User: The target is bacterial 2-dehydropantoate 2-reductase.

Target sequence: MINPLTAIWNCPNGELRHHPQEIMQICEEVAAVIEREGHHTSAEDLRDYVMQVIDATAENISSMLQDIRALRHTEIDYINGFLLRRARAHGITVPENTRLFEMVKRKESEYERIGTGLPRPW

Starting minibinder: SLDERVDRLAARAYDSVGDREAIERLVDEFVRRNGVTPLELASAAFRRYRYYARRGDPDRAYVLRILYYAALARSGEPPIDLFLVGPPQ

Here is the predicted structure of the unmutated complex.
């Protein structure tokens, strides 16, 4: 969740500290999916973990935001896209995570219209 | 070695980044052909990502990071932190 939020808001990780309600909403959705996957966790525990990482990395620019700034594809399909596919398999809706996925995909589609890619390094 | 084969996988994957199904096919083929698990591939990809990131080769590091996440997703049981924060540092 840190990566897509920073990519959408164009901010360092530390800025997320100021948005505890958004973080909690996302953690509730993730916890619901994980519980259906057979793991016992709480949204509160996930939030506390995320806050620790936010604080420890507050000045960092996430890899996803770096990809967006470099006009290249991100890992979003394998994070939020994977979560969305698992939620659908369990019949669970994850509206906030879906919104994050769609917003990042929209930013990636702007990259494709610009037409820049990395040169083959080897 | 596994590391050399992962480096070759990254070279094959370069043109397919952004095509989730193509990347997943490459991951599945590699896992099957080399007799490894998706988690073993993820571990090797992360190791190679760190190696190239530290040596200042951002193009290889980028593709290897994508392969790392793709392999974790194929494991079916990715760590909780995949959904929240990204790879450990």
């Amino acid at each position: 969740m840190i990566n897509p939020l920073t990519a959408i808001w164009n901010c360092p990780n530390g800025e997320l500290r100021h948005h505890p309600q958004e973080i909690m909403q996302i953690c509730e959705e993730v916890a619901a999916v994980i519980e259906r996957e057979g793991h016992h966790t709480s949204a509160e525990d996930l939030r506390d973990y995320v806050m620790q990482v936010i604080d420890a990395t507050a000045e960092n620019i996430s890899s996803m935001l770096q990809d967006i700034r470099a006009l290249r594809h991100t890992e979003i399909d394998y994070i939020n896209g994977f979560l969305l596919r698992r939620a659908r398999a369990h019949g669970i809706t994850v509206p906030e995570n879906t919104r994050l996925f769609e917003m990042v995909k929209r930013k990636e589609s702007e990259y494709e219209r610009i037409g820049t890619g990395l040169p083959r390094p080897w | 070695s596994l590391d050399e084969r992962v480096d070759r996988l990254a070279a094959r994957a370069y043109d397919s980044v952004g095509d989730r199904e193509a990347i997943e096919r490459l991951v599945d083929e590699f896992v099957r052909r080399n007799g490894v698990t998706p988690l073993e591939l993820a571990s090797a990809a992360f190791r190679r990502y760190r190696y190239y990131a530290r040596r200042g080769d951002p193009d290889r590091a980028y593709v290897l990071r994508i392969l790392y996440y793709a392999a974790l997703a194929r494991s079916g049981e990715p760590p909780i932190d995949l959904f929240l924060v990204g790879p450990p540092q």

Model: Every structure and outcome here is a computed prediction, unconfirmed by experiment.

User: Would R60Y+L84M be expected to compromise the binder's hold on the target?

Model: Binder Arg60 rests against target Trp122, while binder Leu84 contacts target Val30, Leu46 and Val50 and forms backbone hydrogen bonds with Met1 and Ile2. Yes, the hold is predicted to weaken, so the starting design remains the parent, the best so far. Tyr60 finds no lasting partner, and Met84 stays on the hydrophobic patch but loses the backbone bonds. Either loss could be responsible.

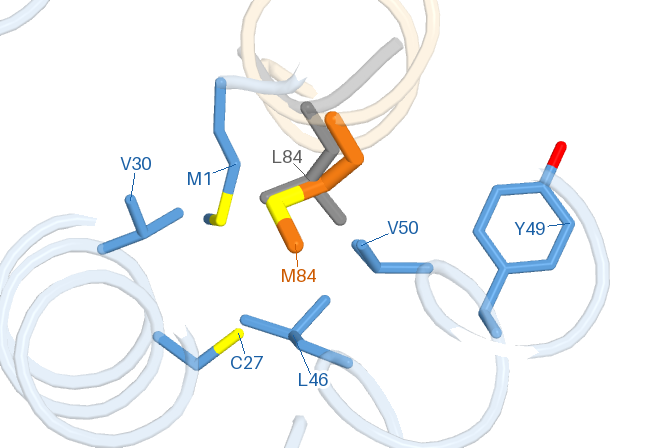
L84M beside target Met1, Val30, Leu46, Tyr49 and Val50, with the old side chain gray, the new one orange and target residues blue. Dashes in these pictures mark polar contacts in a single prediction; a bond that most other predictions lack is treated as absent in the text.

User: Does Y14R+D59E help or hurt?

Model: Binder Tyr14 lies along target Pro119 to Pro121, hydrogen bonding to the backbone, and binder Asp59 touches target Trp122. The predicted effect is neutral, and the parent stays. Arg14 shifts to target Trp122 and Glu59 to Pro119, which suggests this tail accepts different arrangements.

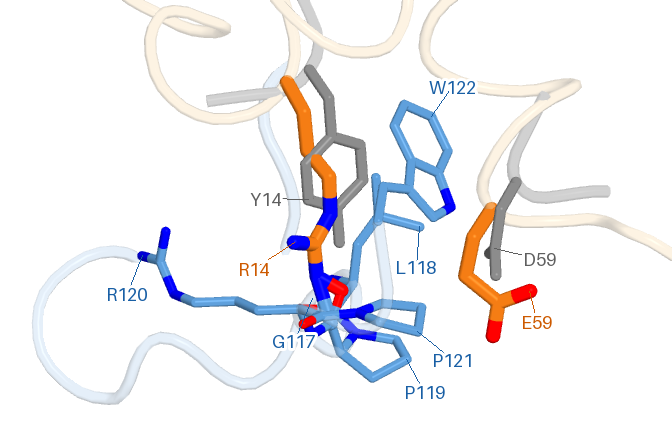
Y14R+D59E beside target Gly117 through Trp122.

User: Is Y14R+P78I+L82V predicted to bind more strongly?

Model: Binder Tyr14 holds the target's tail, while binder Pro78 grazes target Phe82, and binder Leu82 brushes target Tyr78 and Ile79. Yes, modelled binding is stronger, making this the parent. Arg14 touches target Pro121, Val82 has no stable contact, and Ile78 settles against target Ile79 and Phe82. That added hydrophobic packing may help, though this round doesn't isolate it.

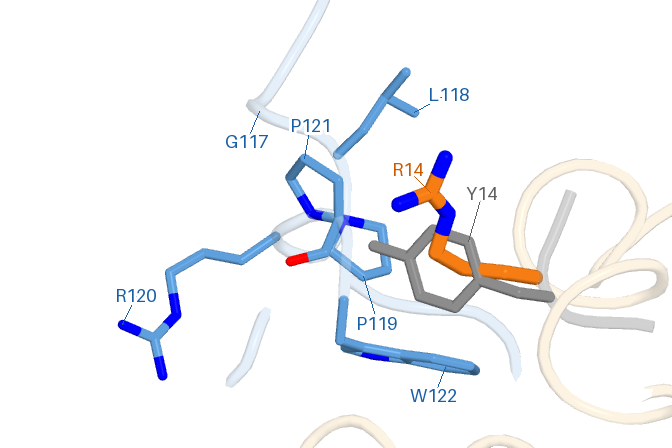
Y14R alongside target Gly117 through Trp122.

User: Is I66R+V85N expected to bind more tightly than the parent?

Model: Binder Ile66 leans on target Glu75, and binder Val85 sits among target Ile2, Tyr49, Val50 and Val53. No, predicted binding is far weaker, and both swaps are dropped. Arg66 gains a salt bridge to target Glu75 and a hydrogen bond to the Thr74 backbone, but Asn85 loses target Tyr49 and Val50. Binder Ile23 and Ala70 also leave target Tyr78. Placing a polar amide in a greasy patch is probably costly, and the long arginine may disturb nearby packing.

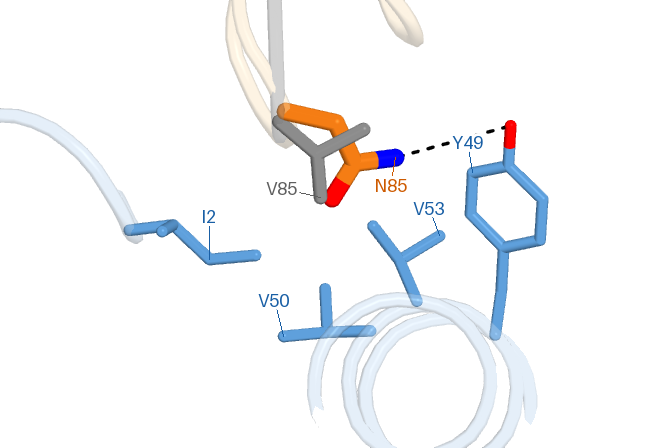
V85N among target Ile2, Tyr49, Val50 and Val53.

User: After A10M+I80N, is the binder predicted to attach better than before?

Model: Binder Ala10 only skims target Trp122, and binder Ile80 lies against target Ile34. No, it is expected to attach less well, so the parent stands. Met10 holds no contact, Asn80 hardly reaches Ile34, and binder Leu84 and Val85 lose target Tyr49. Reduced hydrophobic packing is a plausible cause, although the swaps aren't separated.

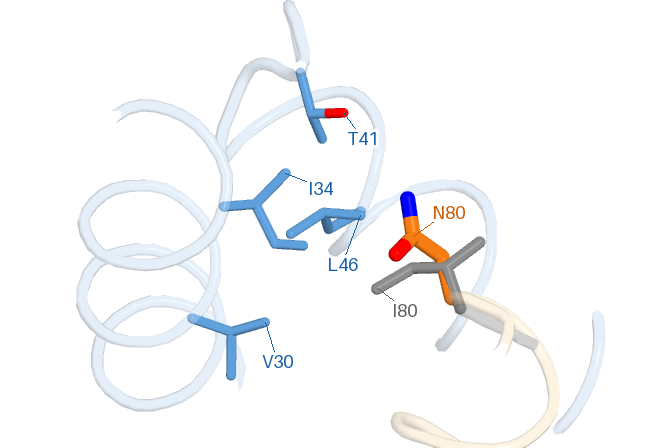
I80N near target Val30, Ile34, Thr41 and Leu46.

User: Evaluate the effect of F83L+Q89D on computed affinity.

Model: Binder Phe83 makes a backbone hydrogen bond with target Met1 and contacts the target's Met1, Val30, Ile79 and Leu83. Binder Gln89 has no regular partner. Predicted affinity increases, and this becomes the parent. Binder Leu83 keeps only its Met1 interactions, and Asp89 stays free. Elsewhere, the binder's Gly76 backbone bonds to target Arg86, Ile80 reaches target His39, and Leu84 trades target Tyr49 for Val30. The smaller side chain may let this segment reseat, but Q89D could also contribute.

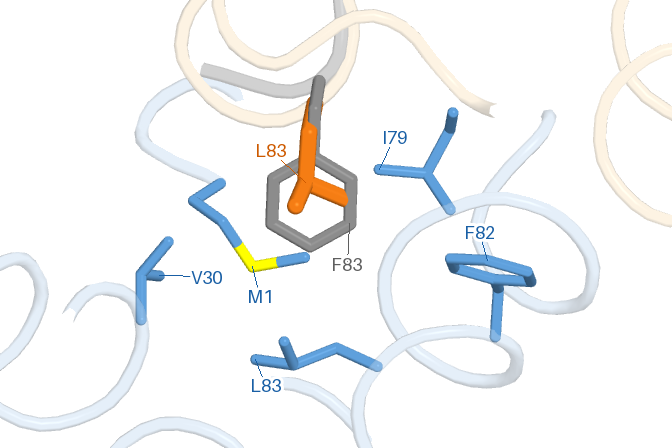
F83L amid target Met1, Val30, Ile79, Phe82 and Leu83.

User: Would S1G+Y49R be expected to loosen the hold?

Model: Neither Ser1 nor Tyr49 of the binder consistently touches the target. Loosening is unlikely: the hold is predicted to tighten, and both swaps join the parent. The new residues make no lasting contact either, so the contacts don't explain the gain.

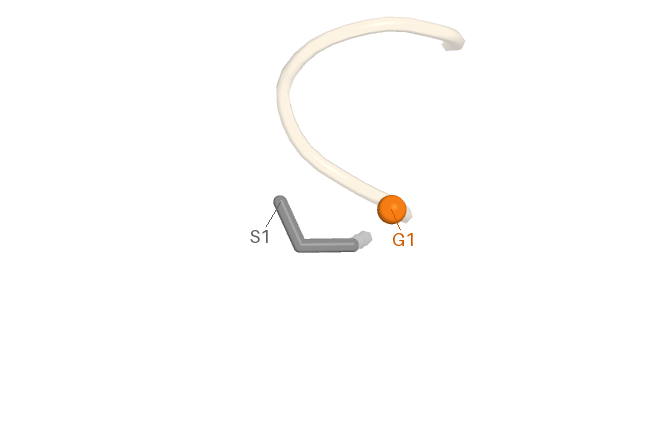
S1G, with no target residue close enough to draw.

User: Does R20M+L84P help or hurt?

Model: Binder Arg20 touches target Asp77, Tyr78 and the like-charged Arg85. Binder Leu84 has its backbone bonds to target Met1 and Ile2 and its hydrophobic patch. The pair hurts predicted binding and is discarded. Met20 removes the charge conflict, but Pro84 loses both the bonds and the patch, merely brushing other residues. Proline lacks an amide hydrogen and constrains the backbone, so it probably suits this site poorly.

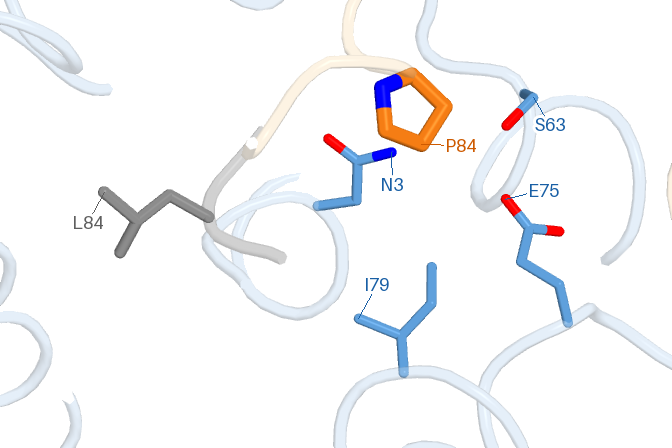
L84P, with the old binder laid onto the new pose, near target Asn3, Ser63, Glu75 and Ile79.

User: Is D15P+S16A+L64H predicted to bind more strongly?

Model: Binder Asp15, Ser16 and Leu64 sit in helices without engaging the target. No, computed binding is comparable, and the parent stays. The replacements don't engage it either, which may explain the tolerance.

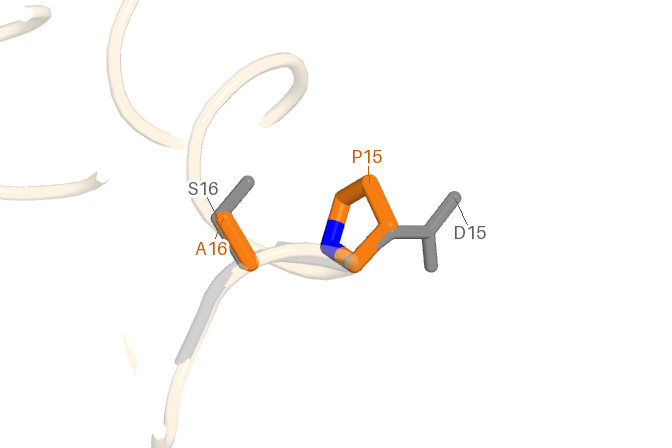
D15P+S16A, with no target residue within drawing range.

User: Is R65E+A73E+L83R expected to bind more tightly than the parent?

Model: Binder Arg65 forms salt bridges with target Asp67 and Glu75, binder Ala73 touches target Tyr78, and binder Leu83 pairs with target Met1. No, predicted binding is far weaker, so the parent is kept. The variant can't be placed reliably, leaving its contacts unknown. Glu65 would presumably repel the acidic pair, and the other swaps bring charge to hydrophobic surfaces, but the blame can't be apportioned.

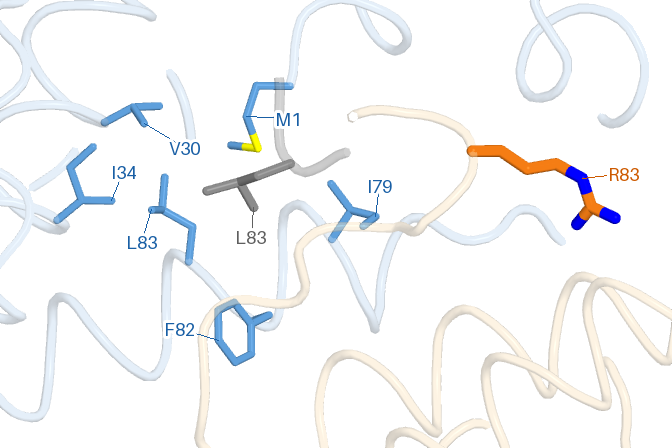
L83R, with the variant laid onto the parent's pose, among target Met1, Val30, Ile34, Ile79, Phe82 and Leu83.

User: After Y52F+R74L, is the binder predicted to attach better?

Model: Binder Tyr52 and Arg74, in the third and fourth helices, have no persistent target partners. No, modelled attachment is about as before, and neither swap is kept. Phe52 and Leu74 also lack partners, and packing gained elsewhere brings no evident benefit.

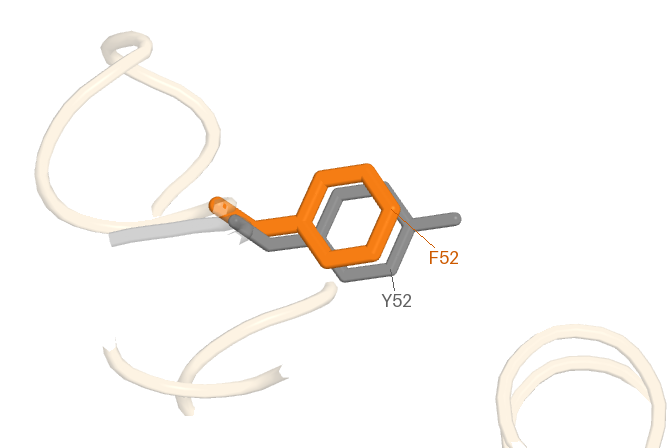
Y52F, with no target residue near enough to show.

User: Evaluate the effect of I78P+L83I on modelled affinity.

Model: Binder Ile78, in a loop, meets target Phe82, and binder Leu83 rests on target Met1. Predicted affinity decreases, so the parent stands. Pro78 still meets Phe82, while Ile83 keeps the backbone bond to Met1 but loses the packing. The bond from binder Gly76 to target Arg86 also disappears. Together the swaps may seat this stretch less snugly.

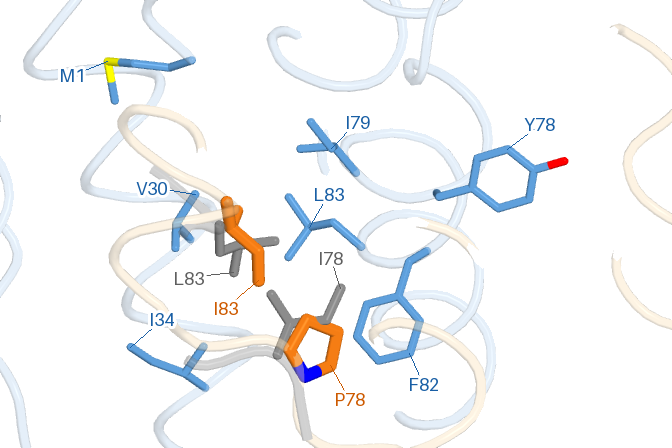
I78P+L83I near target Met1, Val30, Ile34, Tyr78, Ile79 and Phe82.

User: Would S43A+R50A be expected to compromise the hold?

Model: Binder Ser43 and Arg50, in the third helix, make no sustained target contact. The hold is predicted to stay the same, and so the parent remains. The alanines make none either, so probably nothing the interface uses is removed.

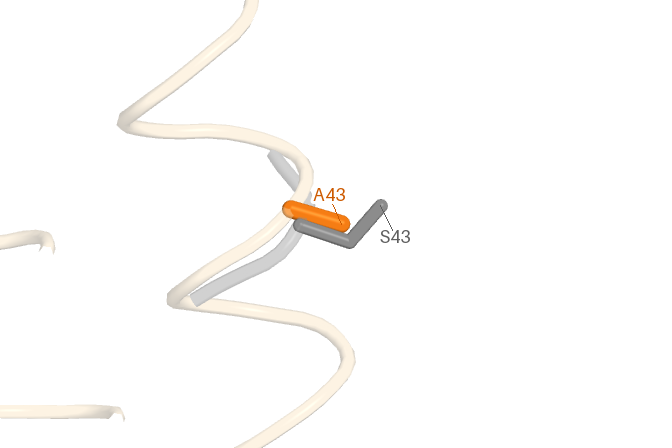
S43A, too far from the target for its residues to be drawn.

User: Does Y52F+L72V help or hurt?

Model: Binder Tyr52 and Leu72 don't reliably touch the target. The pair of swaps is predicted to do neither, and the parent stays. The replacements remain unengaged. Binder Tyr69 gains a hydrogen bond to target Glu75 while binder Leu83 loses its packing against target Met1, and such shifts may offset each other.

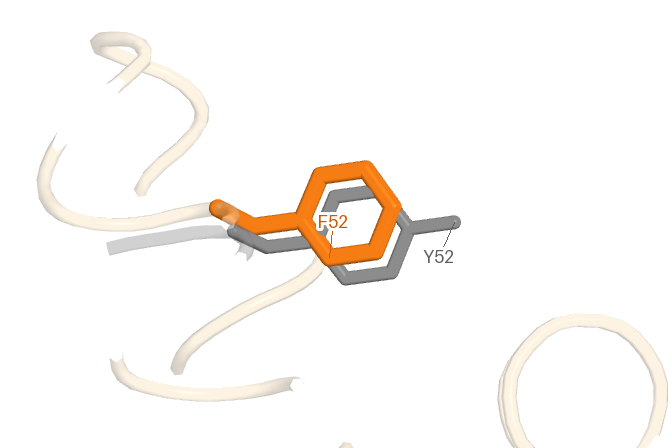
Y52F, without any target residue close enough to appear.

User: Is A73M+L83I predicted to bind more strongly?

Model: Binder Ala73 contacts target Tyr78, and binder Leu83 contacts target Met1. No, predicted binding is comparable, and the swaps are left behind. Met73 adds target Phe82, and Ile83 keeps its backbone bond while reaching target Ile79 and Phe82. The extra packing may balance the loss of binder Gly76's bond to target Arg86.

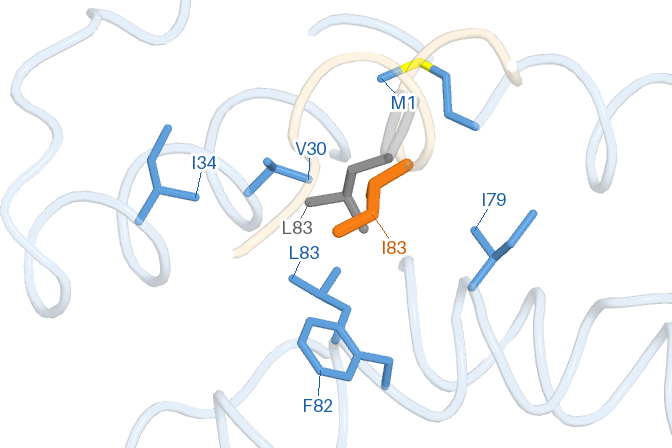
L83I surrounded by target Met1, Val30, Ile34, Ile79, Phe82 and Leu83.

User: Is L39I+I78P expected to bind more tightly than the parent?

Model: Binder Leu39 has no stable target contact, and binder Ile78 touches target Phe82. No, computed binding is essentially unchanged, so the parent stays. Ile39 remains free and Pro78 retains Phe82. The bond to target Arg86 is lost here too, so neither that loss nor the proline alone seems to explain the drop with I78P+L83I.

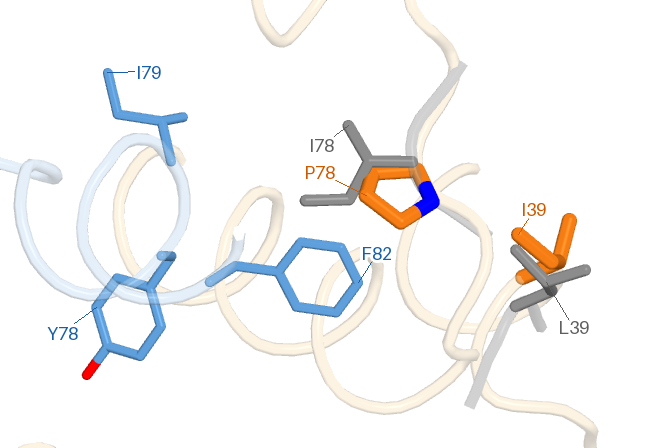
L39I+I78P, shown with target Tyr78, Ile79 and Phe82.

User: After I66M+A73M, is the binder predicted to attach better?

Model: Binder Ile66 lies against target Glu75, and binder Ala73 against target Tyr78. No, it is expected to attach about as before, and the parent is retained. Met66 adds target Thr74 and Tyr78, and Met73 adds target Ile79 and Phe82, but the bond to target Arg86 goes. The cost of ordering flexible methionines may cancel their broader contact.

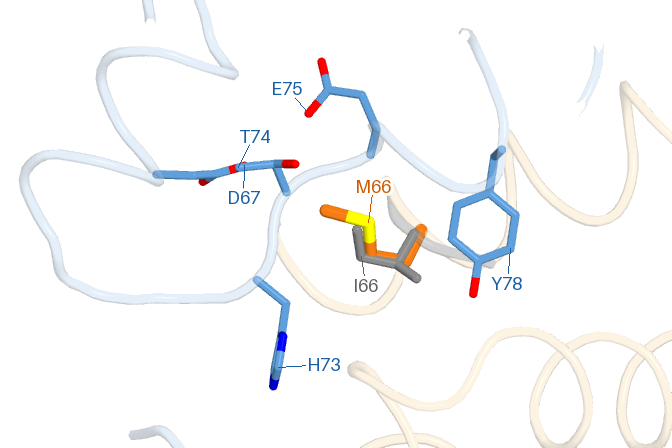
I66M beside target Asp67, His73, Thr74, Glu75 and Tyr78.

User: Which design is best overall?

Model: The current parent, carrying S1G+Y14R+Y49R+P78I+L82V+F83L+Q89D, is predicted to bind far better than the start, with a confidently modelled interface.

Final sequence: GLDERVDRLAARARDSVGDREAIERLVDEFVRRNGVTPLELASAAFRRRRYYARRGDPDRAYVLRILYYAALARSGEIPIDVLLVGPPD

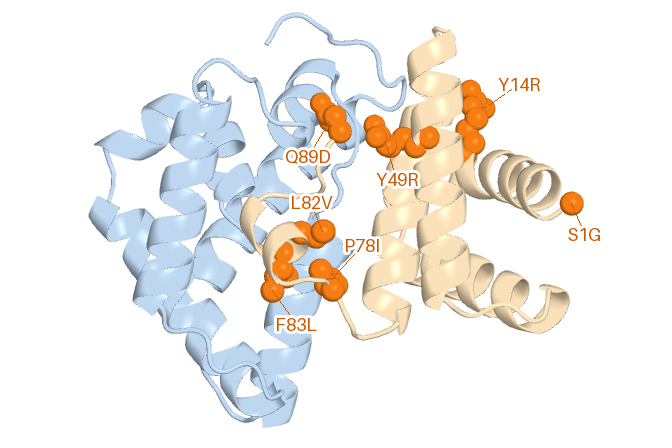
The final complex, with the target pale blue, the binder pale orange and side chains that differ from the start as orange spheres.

User: What does this target want from a binder?

Model: The predictions favor hydrophobic side chains on the binder's fifth helix: Ile80 against target Ile34 and His39, Leu84 against target Val30, Leu46 and Val50, and Val85 against target Ile2, Tyr49, Val50 and Val53. Binder positions 83 and 84 supply backbone hydrogen bonds to the target's N-terminus. The best design has leucine at 83 and isoleucine at 78, though neither is tested alone.

On the binder's fourth helix, they favor keeping positive Arg65 opposite target Asp67 and Glu75, aromatic Tyr62 by target Arg72 and His73, and Tyr69 over target Tyr78 and Ile79. Nonpolar residues suit binder positions 66, 70 and 73, with no evident gain from methionine at 66 or 73.

They disfavor variants with asparagine at binder 80 or 85, methionine or proline at 84, reversed charge at 65, or new charges at 66, 73 or 83. All of these come alongside other swaps, so each warning is an inference.